# Side-chain swaps in a nanobody against YfcL

The target, YfcL protein: MIIEFEEKLLDLIDAQVVNASSDELFAGGYLRGHISLSAAQCEEEGITELDVLKQRIEQSLEAARSELSPADRAIVAELWQQLAAQA

The starting nanobody binder, numbered sequentially along its chain: QWQLVESGGGLVQAGGSLRLSCTASGFTGDIFRIGWYRQTAGNEREWVADIKEDGITFYADSVEGRFTISRDNAKNTVYLQMNSLKPEDTAVYYCAAFTLDQSDYVSTAYWGQGTPVTVSS

Co-folded model of the target and the binder:
Amino acid sequence: MIIEFEEKLLDLIDAQVVNASSDELFAGGYLRGHISLSAAQCEEEGITELDVLKQRIEQSLEAARSELSPADRAIVAELWQQLAAQA
Amino acid sequence: QWQLVESGGGLVQAGGSLRLSCTASGFTGDIFRIGWYRQTAGNEREWVADIKEDGITFYADSVEGRFTISRDNAKNTVYLQMNSLKPEDTAVYYCAAFTLDQSDYVSTAYWGQGTPVTVSS
Repeated sequence: MIIEFEEKLLDLIDAQVVNASSDELFAGGYLRGHISLSAAQCEEEGITELDVLKQRIEQSLEAARSELSPADRAIVAELWQQLAAQA
Repeated sequence: QWQLVESGGGLVQAGGSLRLSCTASGFTGDIFRIGWYRQTAGNEREWVADIKEDGITFYADSVEGRFTISRDNAKNTVYLQMNSLKPEDTAVYYCAAFTLDQSDYVSTAYWGQGTPVTVSS
């Protein structure tokens, strides 16, 4: 379930690559790393609830917010909102 | 393997100038952005400036007009020219490279060791 949801998110990111701008490619790749890390942590903890995984991804992005310029952070956040609404 | 090596930091009086350099080597993915960040003790890193792969530059409001980021592709080096320095600019300055791996489309952030800058009044 966590693995299946993670795979769906990554497939959605991959589907956008064909027409993605440089900013969208970067945002997708950055977000992919946070998704995979959070999913792995959930699996280690025995967490199966998708709402918890979504919260962990948001927490992971917030904890790392100082890594990105304001513009990059906005692009990543918008992409995450789009993906979370679809999954 | 990969390296980000910063240089050019030091002690300078207010109103002075410094030029920081960051040389990147050994990266396997495309470097999408290189930027400069700074950090004072007990605080989060603060974004300063970046330069995209297409050459477009961006600056934090606090440094715009005083700092200039530029790139020399032949040397694989990014520069931060810091003019009109203020005591508030005192920090450890970090170079960061953000890559995108075309094989798995993963973006990764890499950080240098930092170069200290002290601006005395």

All structures and binding changes described here were computed by a model, not measured.

## CDR1 and CDR3 around the target's Phe26

The first trial made the swap Phe32Trp in the binder's CDR1, where phenylalanine lay against the target's Ser22 and Phe26. Predicted binding stayed put, and the starting design remained the running best. Tryptophan kept both partners, while binder Phe98 and Ala109 picked up contact with target Glu67. Either ring seemed to serve here.

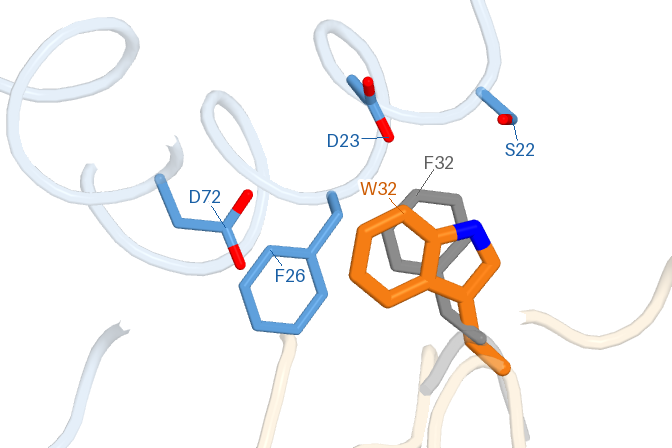
Phe32Trp, with the old side chain in gray, the new in orange, and target Ser22, Asp23, Phe26 and Asp72 in blue. Here and below, any dashes link polar atoms that lie close in one sampled model; the text counts only contacts that most of the models share.

The second trial paired Tyr105Phe with Ser107Asp in CDR3. Tyr105 had touched target Val17. Ser107 had rested on target Phe26, Gly29 and Tyr30, hydrogen-bonding to the backbone of all three. The resulting complex was likely looser than with the running best. Neither new side chain could be placed reliably, and this trial alone could not separate their effects.

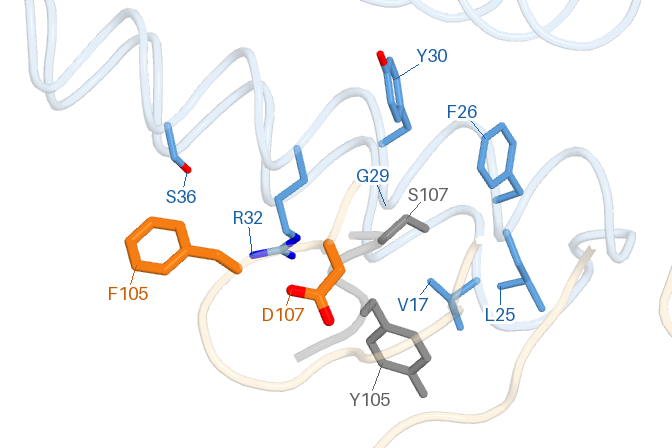
Tyr105Phe and Ser107Asp near target Val17, Phe26, Gly29, Tyr30 and Arg32.

Next, Leu100Gly removed a CDR3 side chain that had leaned on target Leu25. The variant's computed affinity matched the running best. Glycine made no lasting contact, and binder Phe32 and Ser107 lost some of theirs. However, binder Arg33 now met target Phe26, and binder Phe98 reached target Glu67 and Leu68, which may have compensated.

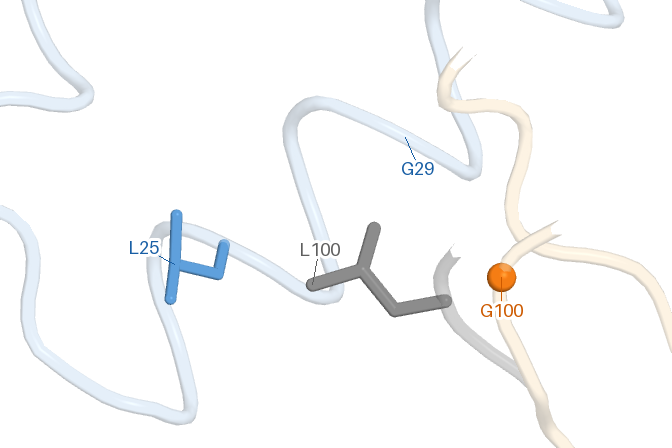
Leu100Gly beside target Leu25 and Gly29.

## CDR2 and the target's Ser22

Glu53Ser shortened a CDR2 residue that had hydrogen-bonded to target Ser22. Against the running best, this variant lost on predicted affinity. The model gave no dependable placement for serine, so it is only a guess that the shorter side chain fell out of reach.

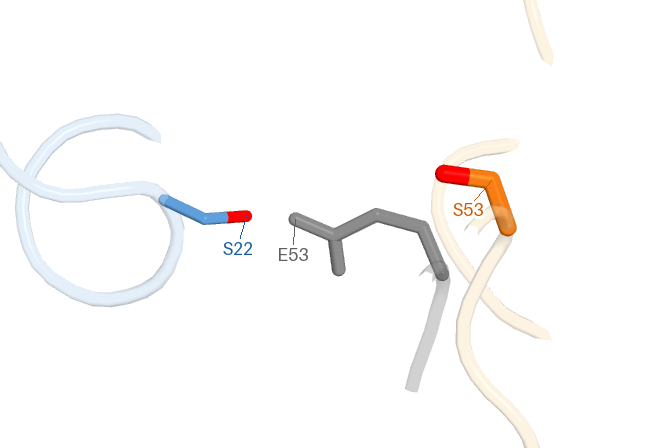
Glu53Ser beside target Ser22.

## CDR3 along the target's helices

Tyr105Phe, now on its own, removed the hydroxyl from the binder ring that touched target Val17. As a result, modelled affinity was neither gained nor lost. Phenylalanine only grazed target Gly29 and Arg32. The tie pointed to Ser107Asp as the likely cause of the second trial's loss.

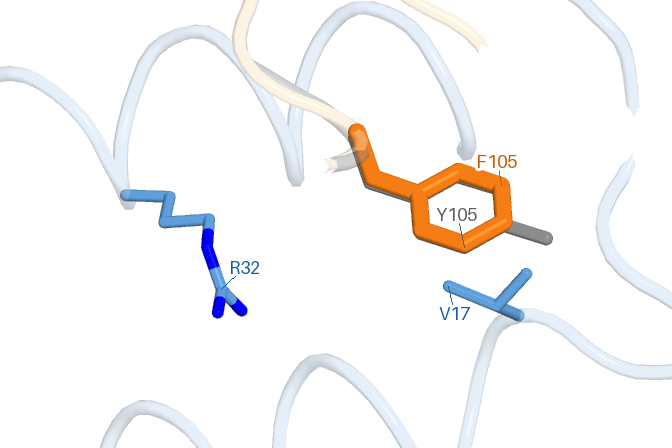
Tyr105Phe with target Val17 and Arg32.

Ser107Val replaced the binder serine that sat on target Phe26, Gly29 and Tyr30. Taken alone, this swap was predicted to bind far more tightly, and the variant became the running best. Valine gave up the side-chain hydrogen bonds but kept all three packing partners and the backbone-to-backbone bond with Gly29. Binder Arg33 also gained contact with target Phe26, and binder Phe98 with target Glu67. A glycine in a helix leaves a shallow hollow, and this one, flanked by aromatic rings, probably suited a small nonpolar group better than a hydroxyl.

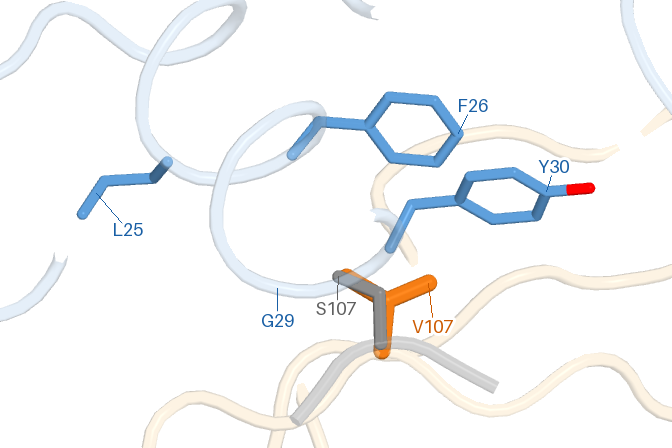
Ser107Val with target Leu25, Phe26, Gly29 and Tyr30.

## CDR1 and the target's aspartates

With Val107 in place, Arg33Tyr changed a CDR1 residue that formed salt bridges with target Asp23 and Asp72 and touched target Phe26. Expected binding held level, and arginine stayed. Tyrosine kept the Phe26 contact and hydrogen-bonded to Asp72, while binder Lys52 moved its salt bridge from Asp23 to Asp72. Binder Glu53 and Tyr105 let go of target Ser22 and Val17, respectively. This polar network apparently had more than one workable arrangement.

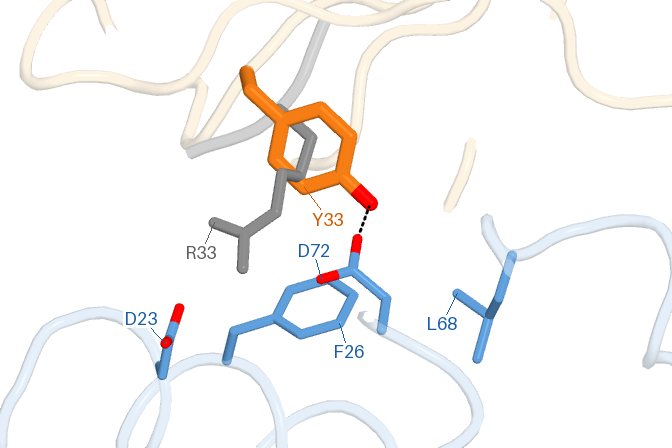
Arg33Tyr among target Asp23, Phe26, Leu68 and Asp72.

## CDR3 near the target's Val17 and Gly29

Tyr105Thr put a small polar residue in place of the binder ring lying on target Val17. The complex was likely no different in strength from the running best. Threonine hydrogen-bonded to target Arg32 through both backbone and side chain, perhaps an even trade for the lost packing. Tyrosine was retained.

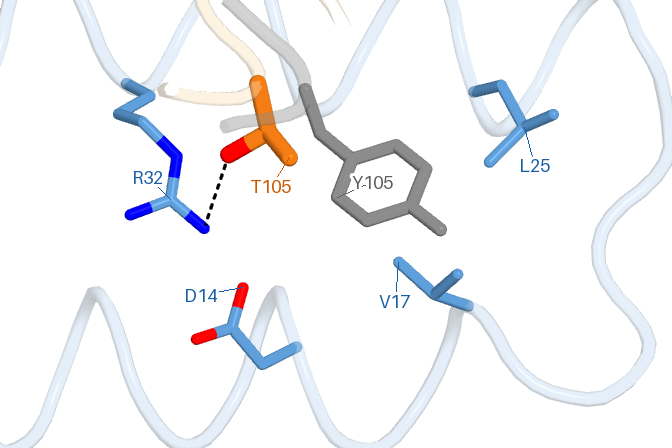
Tyr105Thr with target Asp14, Val17, Leu25 and Arg32.

The next trial combined Phe58Ser and Val107Trp. Phe58, in CDR2, had no persistent target contact, whereas Val107 covered target Phe26, Gly29 and Tyr30. Predicted affinity decreased sharply relative to the running best. The positions of both new residues were uncertain. Tryptophan may have been too large for the hollow, although a cost from Phe58Ser could not be excluded.

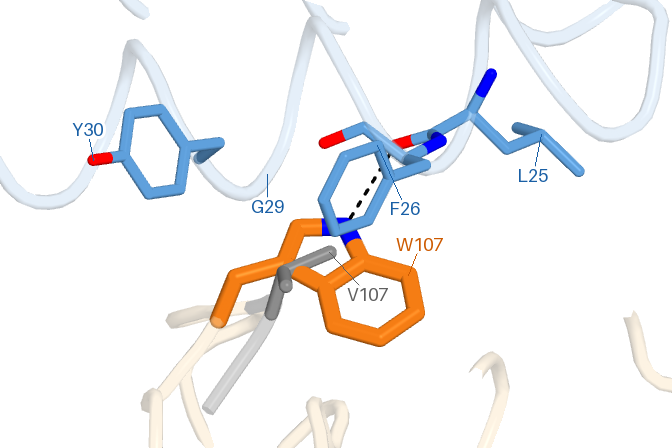
Val107Trp with target Leu25, Phe26, Gly29 and Tyr30.

Val107Asn offered that same target patch an amide in place of valine. Against the running best, it lost heavily on computed affinity. No trustworthy geometry emerged to explain why. Asparagine is close to valine in size, however, so the cost of burying its polar group was a plausible reason.

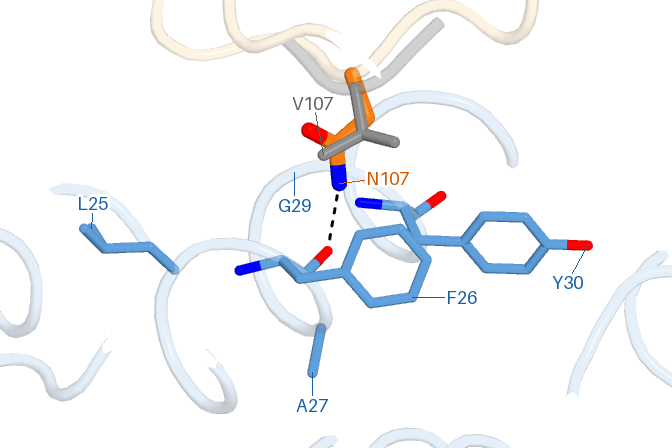
Val107Asn with target Leu25, Phe26, Ala27, Gly29 and Tyr30.

## CDR2 and the target's Asp23

Lys52Ser replaced the CDR2 lysine that formed a salt bridge with target Asp23. As a result, predicted affinity was lost. Serine found no stable partner on the target, so the missing charge, the missing bulk or both might have mattered.

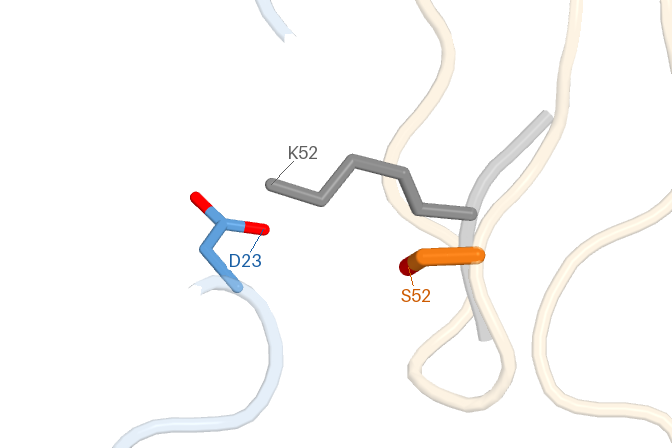
Lys52Ser beside target Asp23.

Lys52His exchanged the same salt-bridging lysine for an imidazole ring. By itself, this swap was expected to tighten binding, and His52 joined Val107 in the running best. Histidine only brushed target Asp23 and Asp72, so the contacts did not explain the gain. Since serine and histidine both gave up the salt bridge, bulk may have counted for more than charge here.

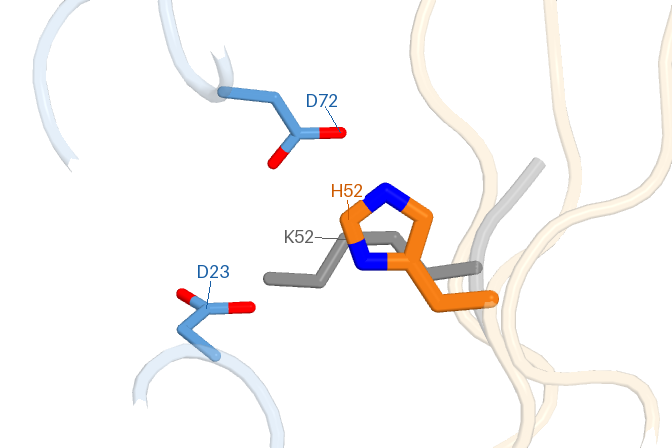
Lys52His with target Asp23 and Asp72.

## The surface around the target's Phe26 and Glu67

Phe32Gly removed the CDR1 ring, which in the running best lay on target Leu25 and Phe26. Modelled binding went down steeply. Glycine held no regular contact, and binder Glu53 lost its hydrogen bond to target Ser22. Lost nonpolar packing and a more flexible loop were both plausible causes.

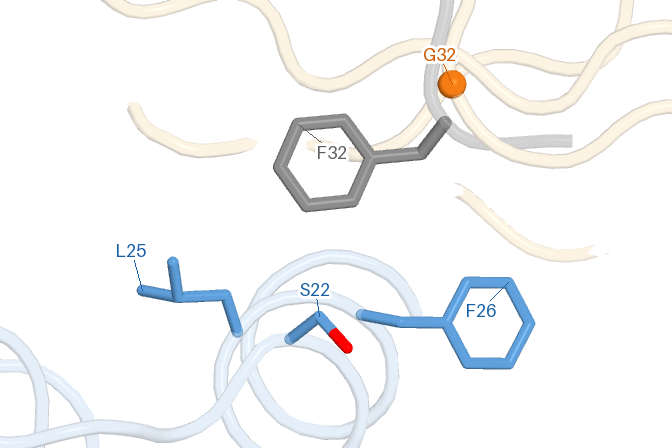
Phe32Gly with target Ser22, Leu25 and Phe26.

Phe32Ile put a branched aliphatic side chain where that ring met target Leu25 and Phe26. The complex was likely about as tight as with the running best, which kept phenylalanine. Isoleucine still touched Phe26, suggesting that the position needed nonpolar bulk more than aromaticity.

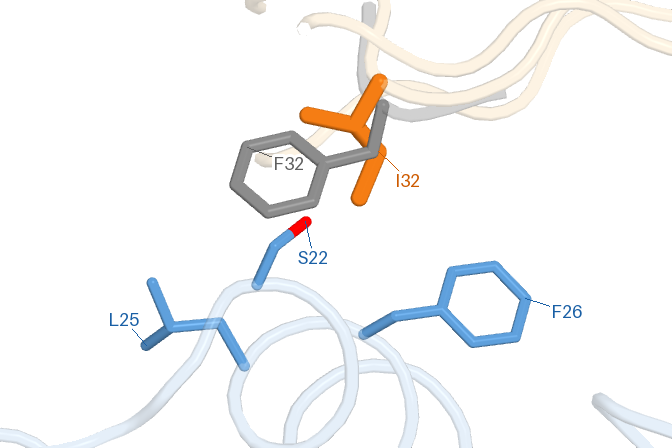
Phe32Ile with target Ser22, Leu25 and Phe26.

Phe32Trp was then paired with Ala109Leu. Binder Phe32 had rested on target Leu25 and Phe26, while Ala109, in CDR3, scarcely reached target Glu67. Predicted affinity increased, and both swaps entered the running best. Tryptophan lay against Phe26 and hydrogen-bonded to the backbone and side chain of target Ser22, while leucine settled against Glu67. Binder Leu100 and Tyr105 gained contact with target Leu25, whereas binder Val106 and Trp111 parted from target Arg32 and Glu67, respectively.

Phe32Trp alone had tied in the first trial, which hinted at a role for leucine. That was in a different background, though, so the gain could be credited only to the pair.

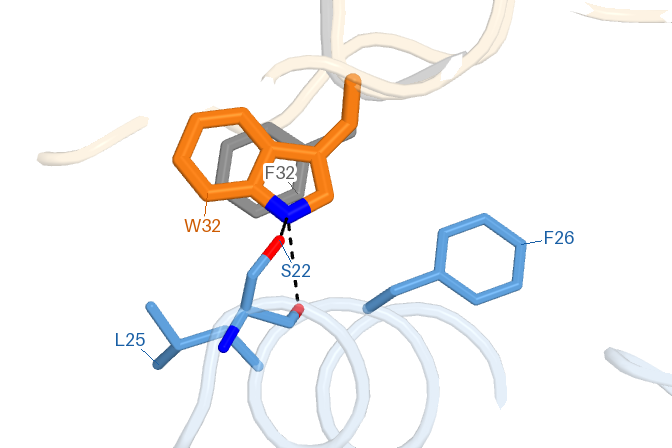
Phe32Trp with target Ser22, Leu25 and Phe26.

Phe98Lys introduced a charge where a CDR3 ring touched target Phe26, Tyr30, Glu67 and Leu68. Against the running best, the variant lost by a wide margin on modelled affinity. Lysine kept Phe26 and Leu68 and formed a salt bridge with target Asp72, against which binder Arg33 now also packed. The new ion pair apparently could not repay the lost Tyr30 and Glu67 contacts or the cost of placing a charge among nonpolar groups.

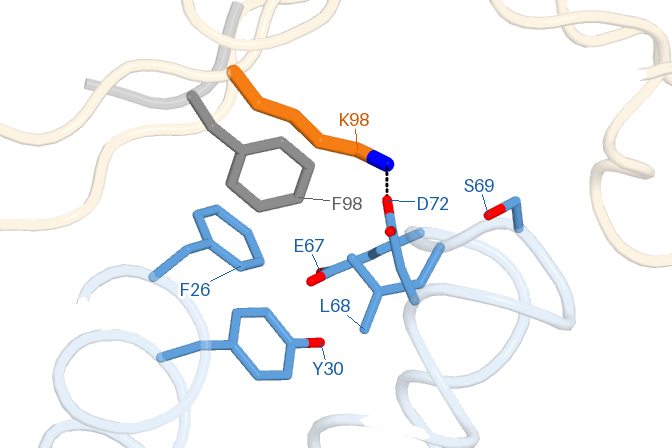
Phe98Lys among target Phe26, Tyr30, Glu67, Leu68 and Asp72.

His52Asn and Phe98Leu came together, changing the binder histidine that skimmed target Asp23 and Asp72 and the ring that spanned target Phe26, Tyr30, Glu67 and Leu68. As a result, much predicted affinity was lost. Asparagine had no consistent partner, and leucine reached only Phe26 and Leu68. Binder Trp32 added packing against target Ser22, but binder Arg33 left Phe26, and binder Tyr105 and Val107 lost their backbone hydrogen bonds to target Arg32 and Gly29. Leucine may have been too small to replace the ring, although neither swap was tested alone.

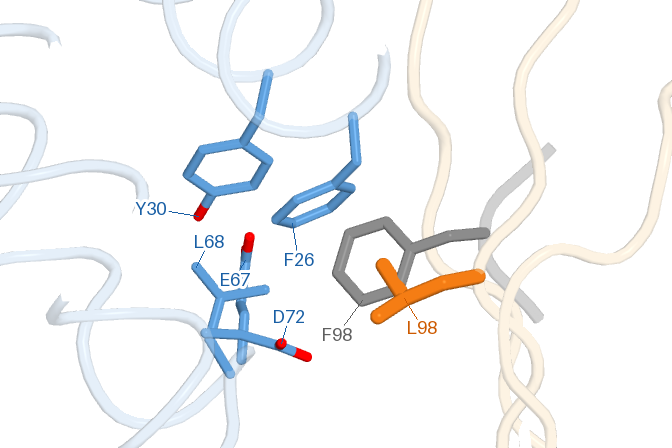
Phe98Leu among target Phe26, Tyr30, Glu67, Leu68 and Asp72.

## The whole interface

The best design overall carried Phe32Trp, Lys52His, Ser107Val and Ala109Leu. It was predicted to bind far better than the start, and its interface was modelled with confidence.

Its sequence: QWQLVESGGGLVQAGGSLRLSCTASGFTGDIWRIGWYRQTAGNEREWVADIHEDGITFYADSVEGRFTISRDNAKNTVYLQMNSLKPEDTAVYYCAAFTLDQSDYVVTLYWGQGTPVTVSS

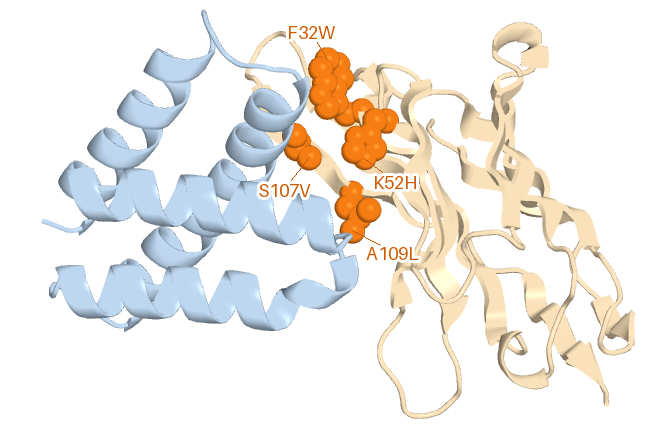
The final complex, with the target in pale blue, the binder in pale orange and the side chains that differ from the start as orange spheres.

The predictions favored a binder that covered the target's Phe26, Gly29 and Tyr30 with well-fitted nonpolar side chains. Three binder positions stood out. Position 107 did best with a small, branched valine, and position 98 with a phenylalanine reaching across to target Glu67 and Leu68. Position 32 needed hydrophobic bulk, with tryptophan there and leucine at 109 the best combination tried.

Among the binder's polar contacts, the predictions preferred histidine at 52 and glutamate at 53. Positions 33, 100 and 105 tolerated the swaps tried. The changes to avoid were glycine at 32, serine at 52 or 53, lysine at 98 and asparagine at 107. Paired swaps also cast doubt on aspartate or tryptophan at 107 and leucine at 98. On this surface, close nonpolar fit generally did more for predicted binding than an extra salt bridge or hydrogen bond.